# Editing a nanobody against a VapC family PIN domain ribonuclease

The nanobody covered a largely helical surface of its target, a PIN domain ribonuclease of the VapC toxin family. This surface combined a cluster of acidic side chains, a patch of small and aliphatic residues, and several flanking loops.

Target sequence: MIVLDASALVEAITDLGDRGQQVREVMMGDGDWAMPAHGPTEVANALRGLRLARLTTDAEFHGQLALLQRMELVLFPVSPLLGRVADLAMNAAAYDAAYLALGEVLEARVLTIDRKLATVPGAHADVHVVPVG

Starting nanobody: QGQLVESGGGLVQPGGSLRLSCADAGDNIGSYIMAWYRQAPGKERELVARISTGGSTRYADFVKGRFTISRDNAKSTLYLQMNSLKPEDTAMYYCARVDISRLRSGGGLYWGQGTRVTVSA

In silico complex, binder last:
């Protein structure tokens, strides 16, 4: 089981280049994909952001949301994570802290493209940062 | 987060070439989607080209093979090689950085100040 940070899942869905390929390869190596329950909403809003910037077409945006809808994600309630979110509050935004907390609880690595997630003081999650291509 | 600084704009004759540069002094541009936009007077800002974090490129239809987007991650510099320039290419050109990790909350798009390109006989 791996915890998917929203940024990693956005790359997997949207990038046809080397980083998107590397994220997808890690995901195929472990088919059990976990997120906090708000994770799909964050991905959807990031996909919307790309569309508003005209980096994707309407057809691409709708196709990406349809793909997200069909993915078999294991979603975890956020309420049990809030104690650790509070402990991390001075060092990470709540959105990020929830992924780190989930990785701790599940004893699962957190897959991300955001290097800042790997350097959060007080976090105990094993963070796998996919490097730049 | 560093500031984006464009350079390389100027006055050029039709058929000429320019190379635009965009430096990010504070950060590694390889972690972001990088793009060039342009805005002609009285028109909306439009995408010219973008390069993804994984290195894939896309161009607006009006480019028609005349422009090439590239980056040097070691120098934190984005480039736009512009060849066979036409008067219609006259615009302010903007470098943009897109932080995918910030898009989820409605942010993540950051602009440079722009560099002017004028194509006239």
């Amino acid at each position: 089981m791996i915890v998917l940070d929203a940024s990693a899942l956005v790359e997997a869905i949207t990038d046809l280049g080397d980083r998107g390929q590397q994220v997808r390869e890690v995901m195929m190596g472990d088919g059990d994909w976990a997120m906090p329950a708000h994770g799909p909403t964050e991905v959807a809003n990031a996909l919307r952001g790309l569309r508003l910037a005209r980096l994707t077409t309407d057809a691409e945006f709708h196709g990406q949301l349809a793909l997200l809808q069909r993915m078999e994600l294991v979603l975890f309630p956020v309420s049990p994570l809030l104690g650790r979110v509070a402990d991390l509050a001075m060092n990470a935004a709540a959105y990020d802290a929830a992924y780190l907390a989930l990785g701790e609880v599940l004893e699962a690595r957190v897959l991300t493209i955001d290097r800042k997630l790997a350097t959060v003081p007080g976090a105990h999650a094993d963070v796998h940062v996919v490097p730049v291509g | 987060q560093g500031q984006l600084v464009e350079s390389g704009g100027g006055l050029v004759q039709p058929g000429g070439s320019l190379r635009l540069s965009c430096a990010d002094a504070g950060d590694n541009i390889g972690s972001y989607i990088m793009a060039w936009y342009r805005q002609a007077p009285g028109k909306e800002r439009e995408l010219v080209a973008r390069i993804s974090t994984g290195g894939s490129t896309r161009y607006a239809d009006f480019v028609k093979g005349r422009f090439t987007i590239s980056r040097d991650n070691a120098k934190s510099t984005l480039y736009l090689q512009m060849n066979s320039l036409k008067p219609e290419d006259t615009a302010m050109y903007y470098c943009a950085r897109v932080d995918i990790s910030r898009l989820r909350s409605g942010g993540g798009l950051y602009w440079g100040q722009g560099t002017r390109v004028t194509v006239s006989a």

All structures and effects on binding described here were computed, and none was measured in a laboratory. Residues are numbered sequentially along each chain, without an antibody scheme. Each candidate was made from the best design so far, and its edits were carried forward only if predicted binding improved.

## R58K, S101H and L109W

Of the starting design and the candidate with R58K, S101H and L109W, the better predicted binder was the starting design. In CDR2, R58 had formed a salt bridge with target E60 and a hydrogen bond to the backbone of target L55; the shorter lysine kept neither. In CDR3, H101 gained hydrogen bonds to target D5, S7, D96 and D114, and W109 lay against target A53 and L55. Losses in CDR2, including bonds to target E11 and D15, may have outweighed these gains.

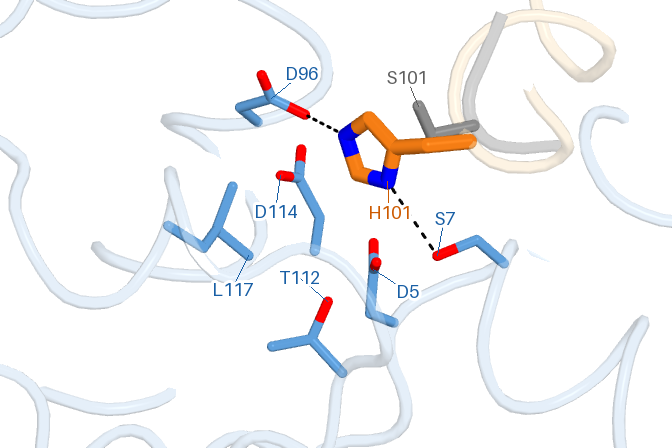
S101H is shown near target D5, S7, D96 and D114, with the old side chain gray, the new one orange and target residues blue. In every panel, a dashed line is a polar contact in that particular model; the text goes by what most predictions agree on, which may be fewer bonds.

## D99Y and R104L

With D99Y and R104L, predicted binding fell sharply. Binder D99 had made no stable contact, whereas R104 in CDR3 had paired with target E42 and D96. Leucine cannot balance those negative charges, a plausible cause, but the candidate could not be placed reliably on the target and the edits were not separated.

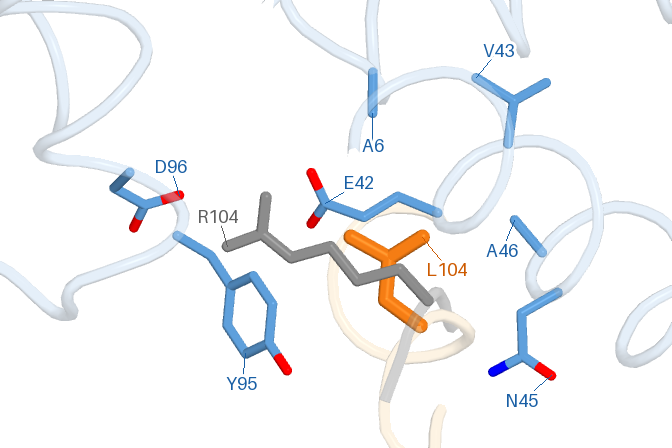
R104L is shown with target E42, N45, Y95 and D96.

## S56N

S56N was expected to make binding neither stronger nor weaker. This CDR2 serine only grazed the target loop from D15 to G17, and asparagine, also small and polar, remained peripheral. The starting design was retained.

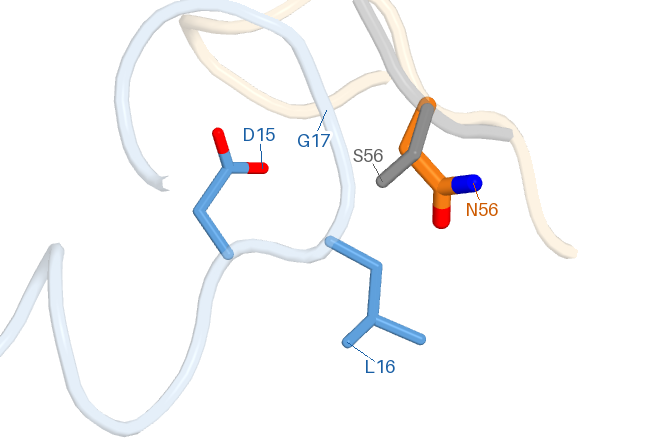
S56N is shown beside target D15, L16 and G17.

## G54Y and R104E

Between the best design so far and the candidate with G54Y and R104E, the former was by far the better predicted binder. E104 kept a backbone hydrogen bond to target N45 but replaced the salt bridges with a negative charge near target E42, where repulsion was likely. In CDR2, Y54 rested on target G17 and D18, while its neighbours lost hydrogen bonds to target D15 and E11. Either edit could have contributed.

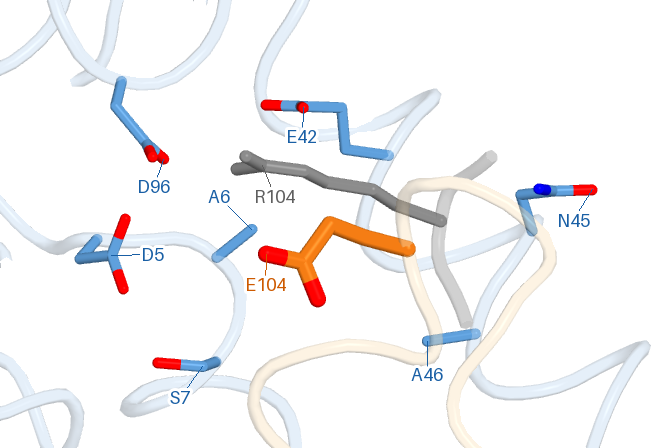
R104E is shown among target D5, E42, N45 and D96.

## S31Y and S52T

With S31Y and S52T, predicted binding went up, and both edits were carried forward. In CDR1, S31 had scarcely reached the target, but the larger tyrosine packed against target R115 and V132. Binder D27 also gained a salt bridge to that arginine. In CDR2, threonine preserved serine's hydrogen bond to target D15. The new contacts pointed to Y31, although the pair was tested together.

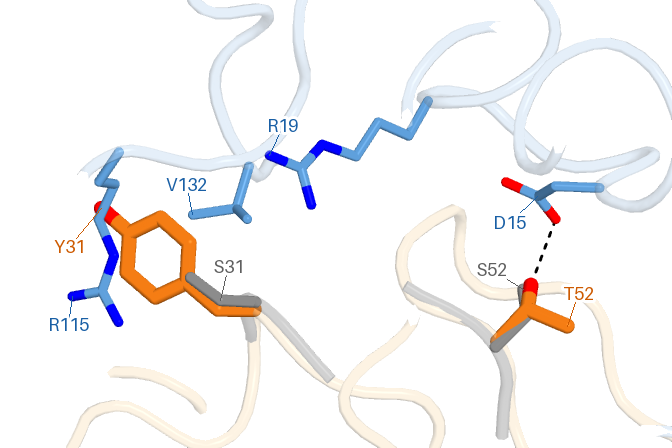
S31Y and S52T are shown with target D15, R19, R115 and V132.

## N28M, R102Y and R104S

There was reason to expect much weaker binding with N28M, R102Y and R104S. Binder position 28 made no lasting contact either way, and Y102 replaced a like-charge approach to target K116 with a hydrogen bond. S104, however, gave up salt bridges to target D5, E42 and D96, and the link from binder D27 to target R115 disappeared. Leaving the acidic cluster without its arginine was probably the main cost.

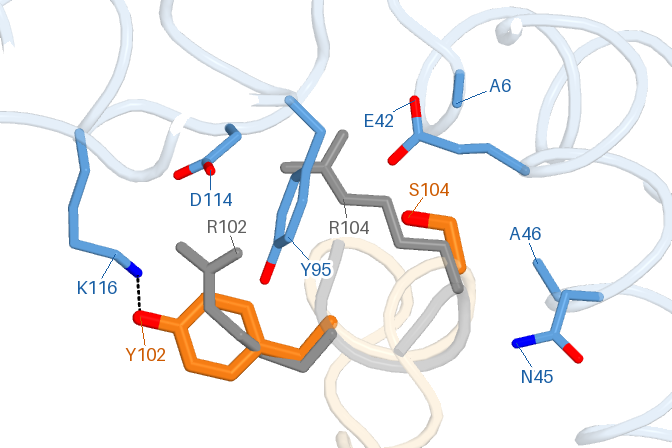
R104S and R102Y are shown near target E42, D96, D114 and K116.

## L103W

Against the L103W candidate, the best design so far was predicted to be much the better binder. Tryptophan met the same target residues as this CDR3 leucine: A46, G49 and L50. Yet binder I100 lost contact with target V10, and binder R104 lost its backbone bond to target N45. The bulky ring may have displaced the loop from the helix.

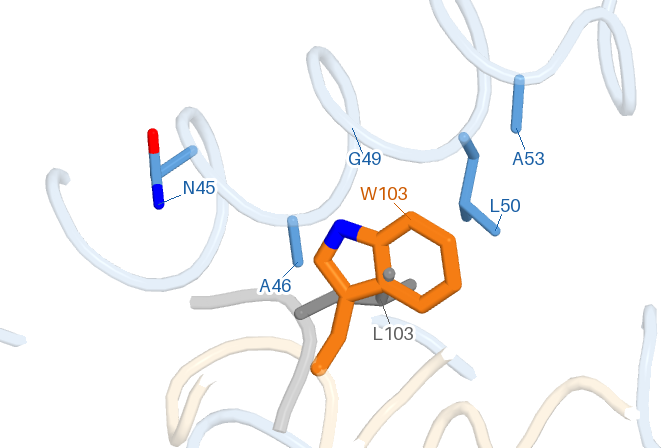
L103W is shown against target A46, G49 and L50.

## Y31R

Predicted binding went down with Y31R. Tyrosine's packing against target R115 and V132 vanished, along with the salt bridge from binder D27, and arginine found no stable partner. A positive side chain presumably suited the neighbourhood of target R115 less well than an aromatic ring.

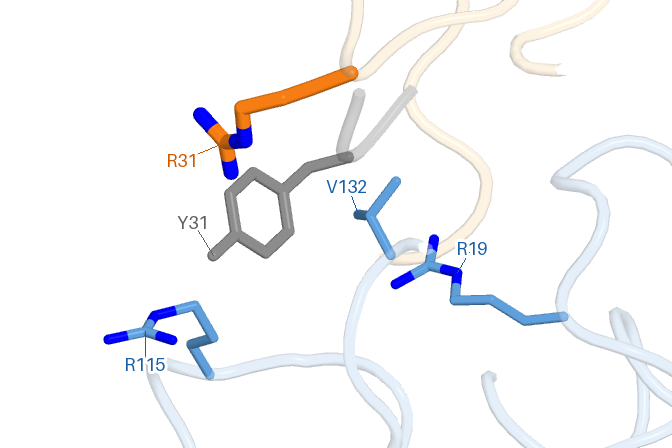
Y31R is shown with target R19, R115 and V132.

## T53I and R58P

T53I and R58P were expected to make binding far weaker. Isoleucine reached target G17 and V132 but lacked the hydroxyl that had bonded to target E11. Proline removed the salt bridge to target E60 and may have strained the CDR2 backbone, although binder R50 took over the bond to target L55. The two effects could not be separated.

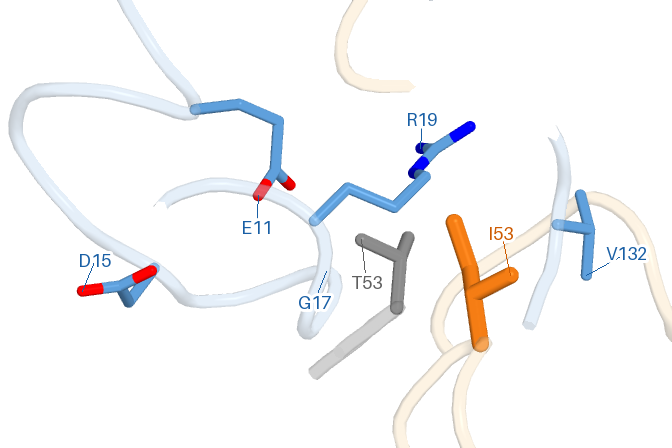
T53I is shown near target E11, G17 and V132.

## T53S

Of the best design so far and the T53S candidate, the better predicted binder was the candidate, which was carried forward. Serine kept the hydrogen bond to target E11, and neighbouring binder T52 gained packing against target D15. Removing a methyl group while keeping the hydroxyl may have let CDR2 settle closer.

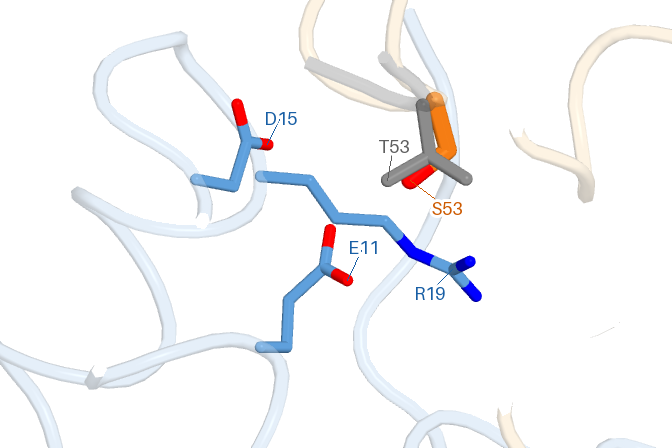
T53S is shown with target E11, D15 and R19.

## G30A, S56N and L109I

With G30A, S56N and L109I, modelled binding declined. N56 gained a hydrogen bond to target D18, while binder positions 30 and 109 stayed at the margin of the interface. Binder D27 and Y32 lost their polar contacts with target R115, and framework L47 moved from target L55 to R54. A disturbed CDR1 was one possible cause.

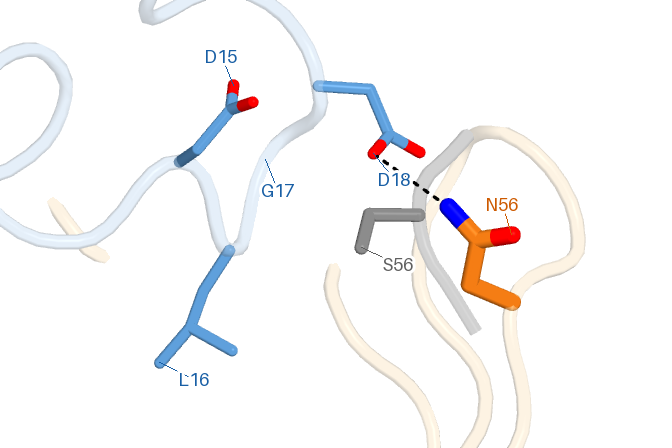
S56N is shown alongside target D15, L16, G17 and D18.

## G30A

There was reason to expect that G30A alone weakened binding. Alanine, like glycine, only brushed target V132. However, binder D27 and Y32 again let go of target R115, and binder T52 lost its hydrogen bond to target D15. Glycine may permit a CDR1 backbone shape that alanine disfavors, which could also explain the preceding candidate.

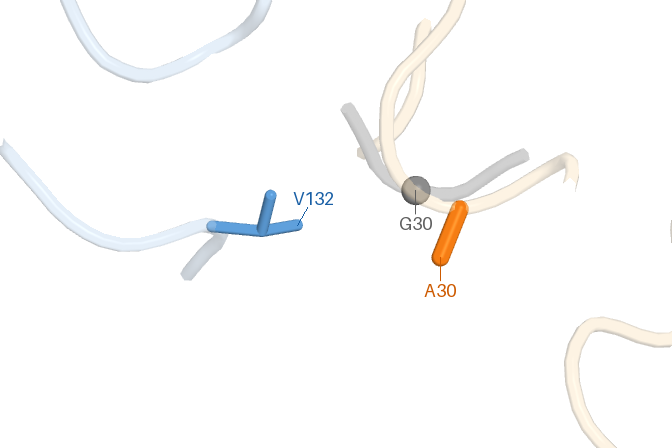
G30A is shown next to target V132.

## S56N, T57I and S105Y

The candidate with S56N, T57I and S105Y was a better predicted binder than the best design so far, and all three edits were kept. In CDR3, Y105 packed against target Y95, which serine had hardly reached. N56 settled against target L16, while position 57 still had no stable contact. Binder S101 also gained a hydrogen bond to target D114, and binder R104 shifted its packing from target Y95 to A6. The aromatic pairing was a plausible contributor, but no candidate isolated it.

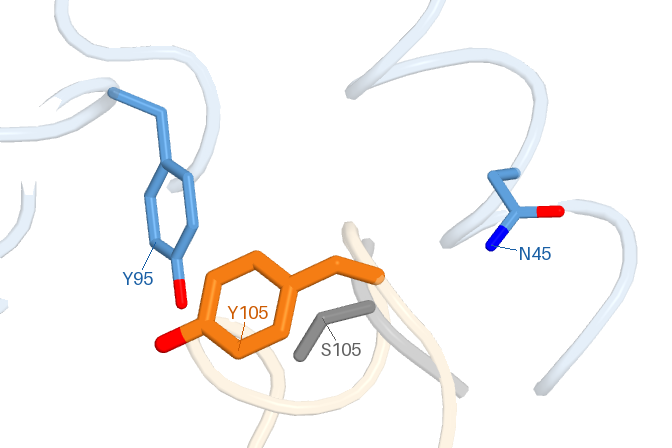
S105Y is shown with target N45 and Y95.

## G54L

Predicted binding dropped steeply with G54L. The glycine backbone had bonded to both target D15 and D18. Leucine engaged only D18, and binder T52 also lost its hold on D15, as did binder D27 on target R115. This close approach of two loops appeared to leave little room for a large side chain.

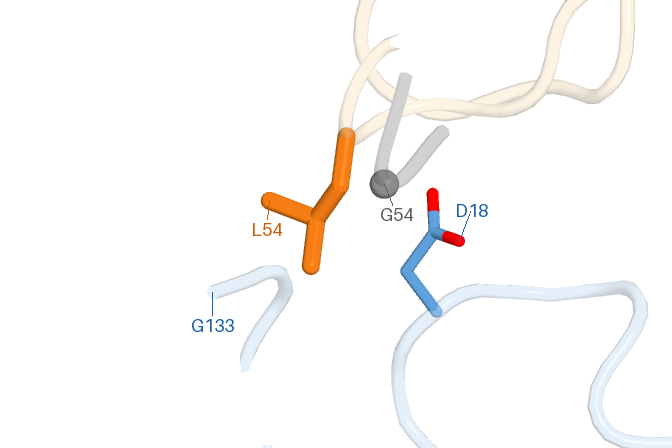
G54L is shown near target D18 and G133, with the old binder laid onto the new pose.

## Y31F and L103T

Y31F and L103T were expected to make binding much weaker. Phenylalanine preserved the ring contacts with target R115 and V132. Threonine, shorter and more polar than leucine, retained target A46 but lost G49, L50 and the backbone bond to N45. Binder I100 and S101 lost contacts too, suggesting L103T as the larger cause, though a role for the tyrosine hydroxyl was not excluded.

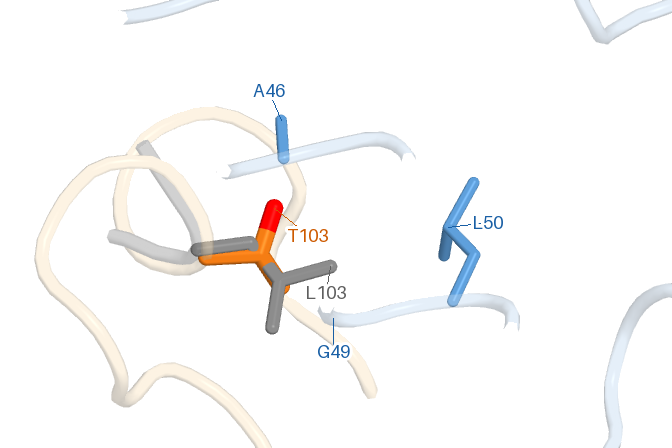
L103T is shown against target A46, G49 and L50.

## D27K, I33V and Y105E

Between the best design so far and the candidate with D27K, I33V and Y105E, the prediction strongly favored the former. Reversing the charge at binder position 27 removed the salt bridge to target R115. E105 still touched target Y95, but offered no ring and added negative charge near an acidic region. V33 gained contact with target L16, while binder G54, I100 and S101 lost contacts. No single edit could be assigned the decline.

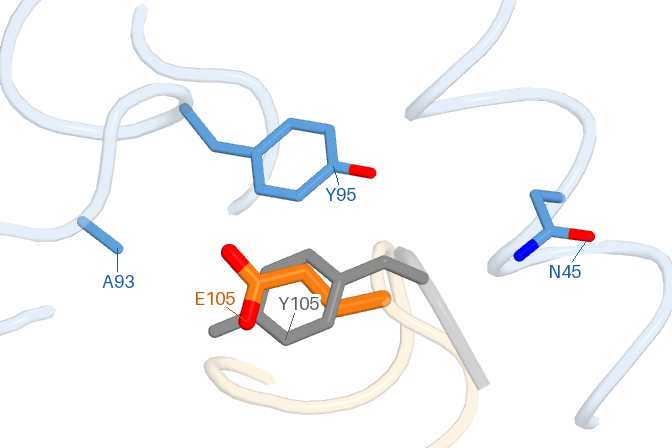
Y105E is shown with target N45, A93 and Y95.

## Y32D

With Y32D, computed binding went down greatly. The tyrosine had only skimmed target R115, whereas aspartate contacted target G17 and formed a salt bridge with target R19. At the same time, binder D27 and Y31 lost their contacts at target R115 and V132. The new pairing, or the missing ring, may have drawn CDR1 out of position.

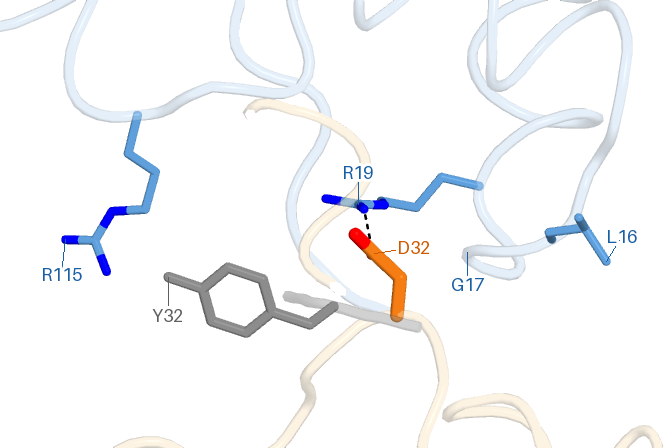
Y32D is shown near target G17, R19 and R115.

## The resulting design

The best design overall carried S31Y, S52T, T53S, S56N, T57I and S105Y. It was predicted to bind far better than the starting nanobody, and its interface was modelled with confidence.

Final nanobody: QGQLVESGGGLVQPGGSLRLSCADAGDNIGYYIMAWYRQAPGKERELVARITSGGNIRYADFVKGRFTISRDNAKSTLYLQMNSLKPEDTAMYYCARVDISRLRYGGGLYWGQGTRVTVSA

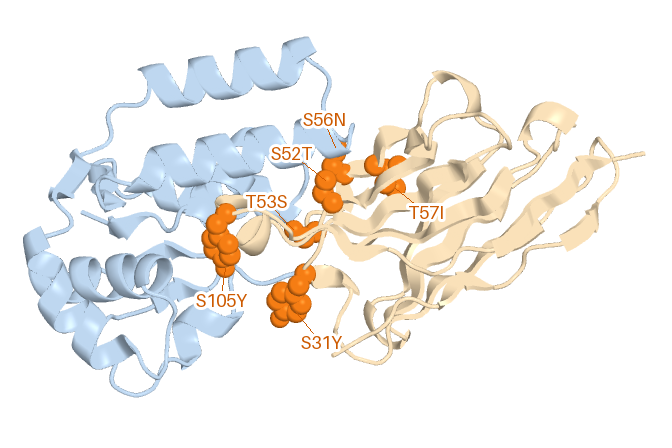
The whole final complex is shown with the target pale blue, the binder pale orange and side chains that differ from the start as orange spheres.

## What the predictions favor

In CDR3, the predictions favored arginine at 104, facing target D5, E42 and D96; every candidate that replaced it fared far worse, though each carried other edits. Leucine at 103 suited the helix face at target A46, G49 and L50. Around this pair, the best design placed aliphatic I100 against target S7, V10 and I113, small polar S101 at target D114, and aromatic Y105 on target Y95.

In CDR2, the favored residues were small: hydroxyl side chains at 52 and 53 for target D15 and E11, and glycine at 54. The longer R58 reached target E60, while binder L47, R50 and V98 surrounded target L55. In CDR1, the predictions favored an acid at 27 and an aromatic ring at 31, both engaging target R115, with G30 and Y32 apparently supporting that arrangement.

The predictions argued against removing the positive charge at binder position 104, adding one at 27 or 31, and adding bulk at 30, 54 or 103. They also disfavored edits that gained a local contact while neighbouring residues lost theirs, even when the gain was a salt bridge.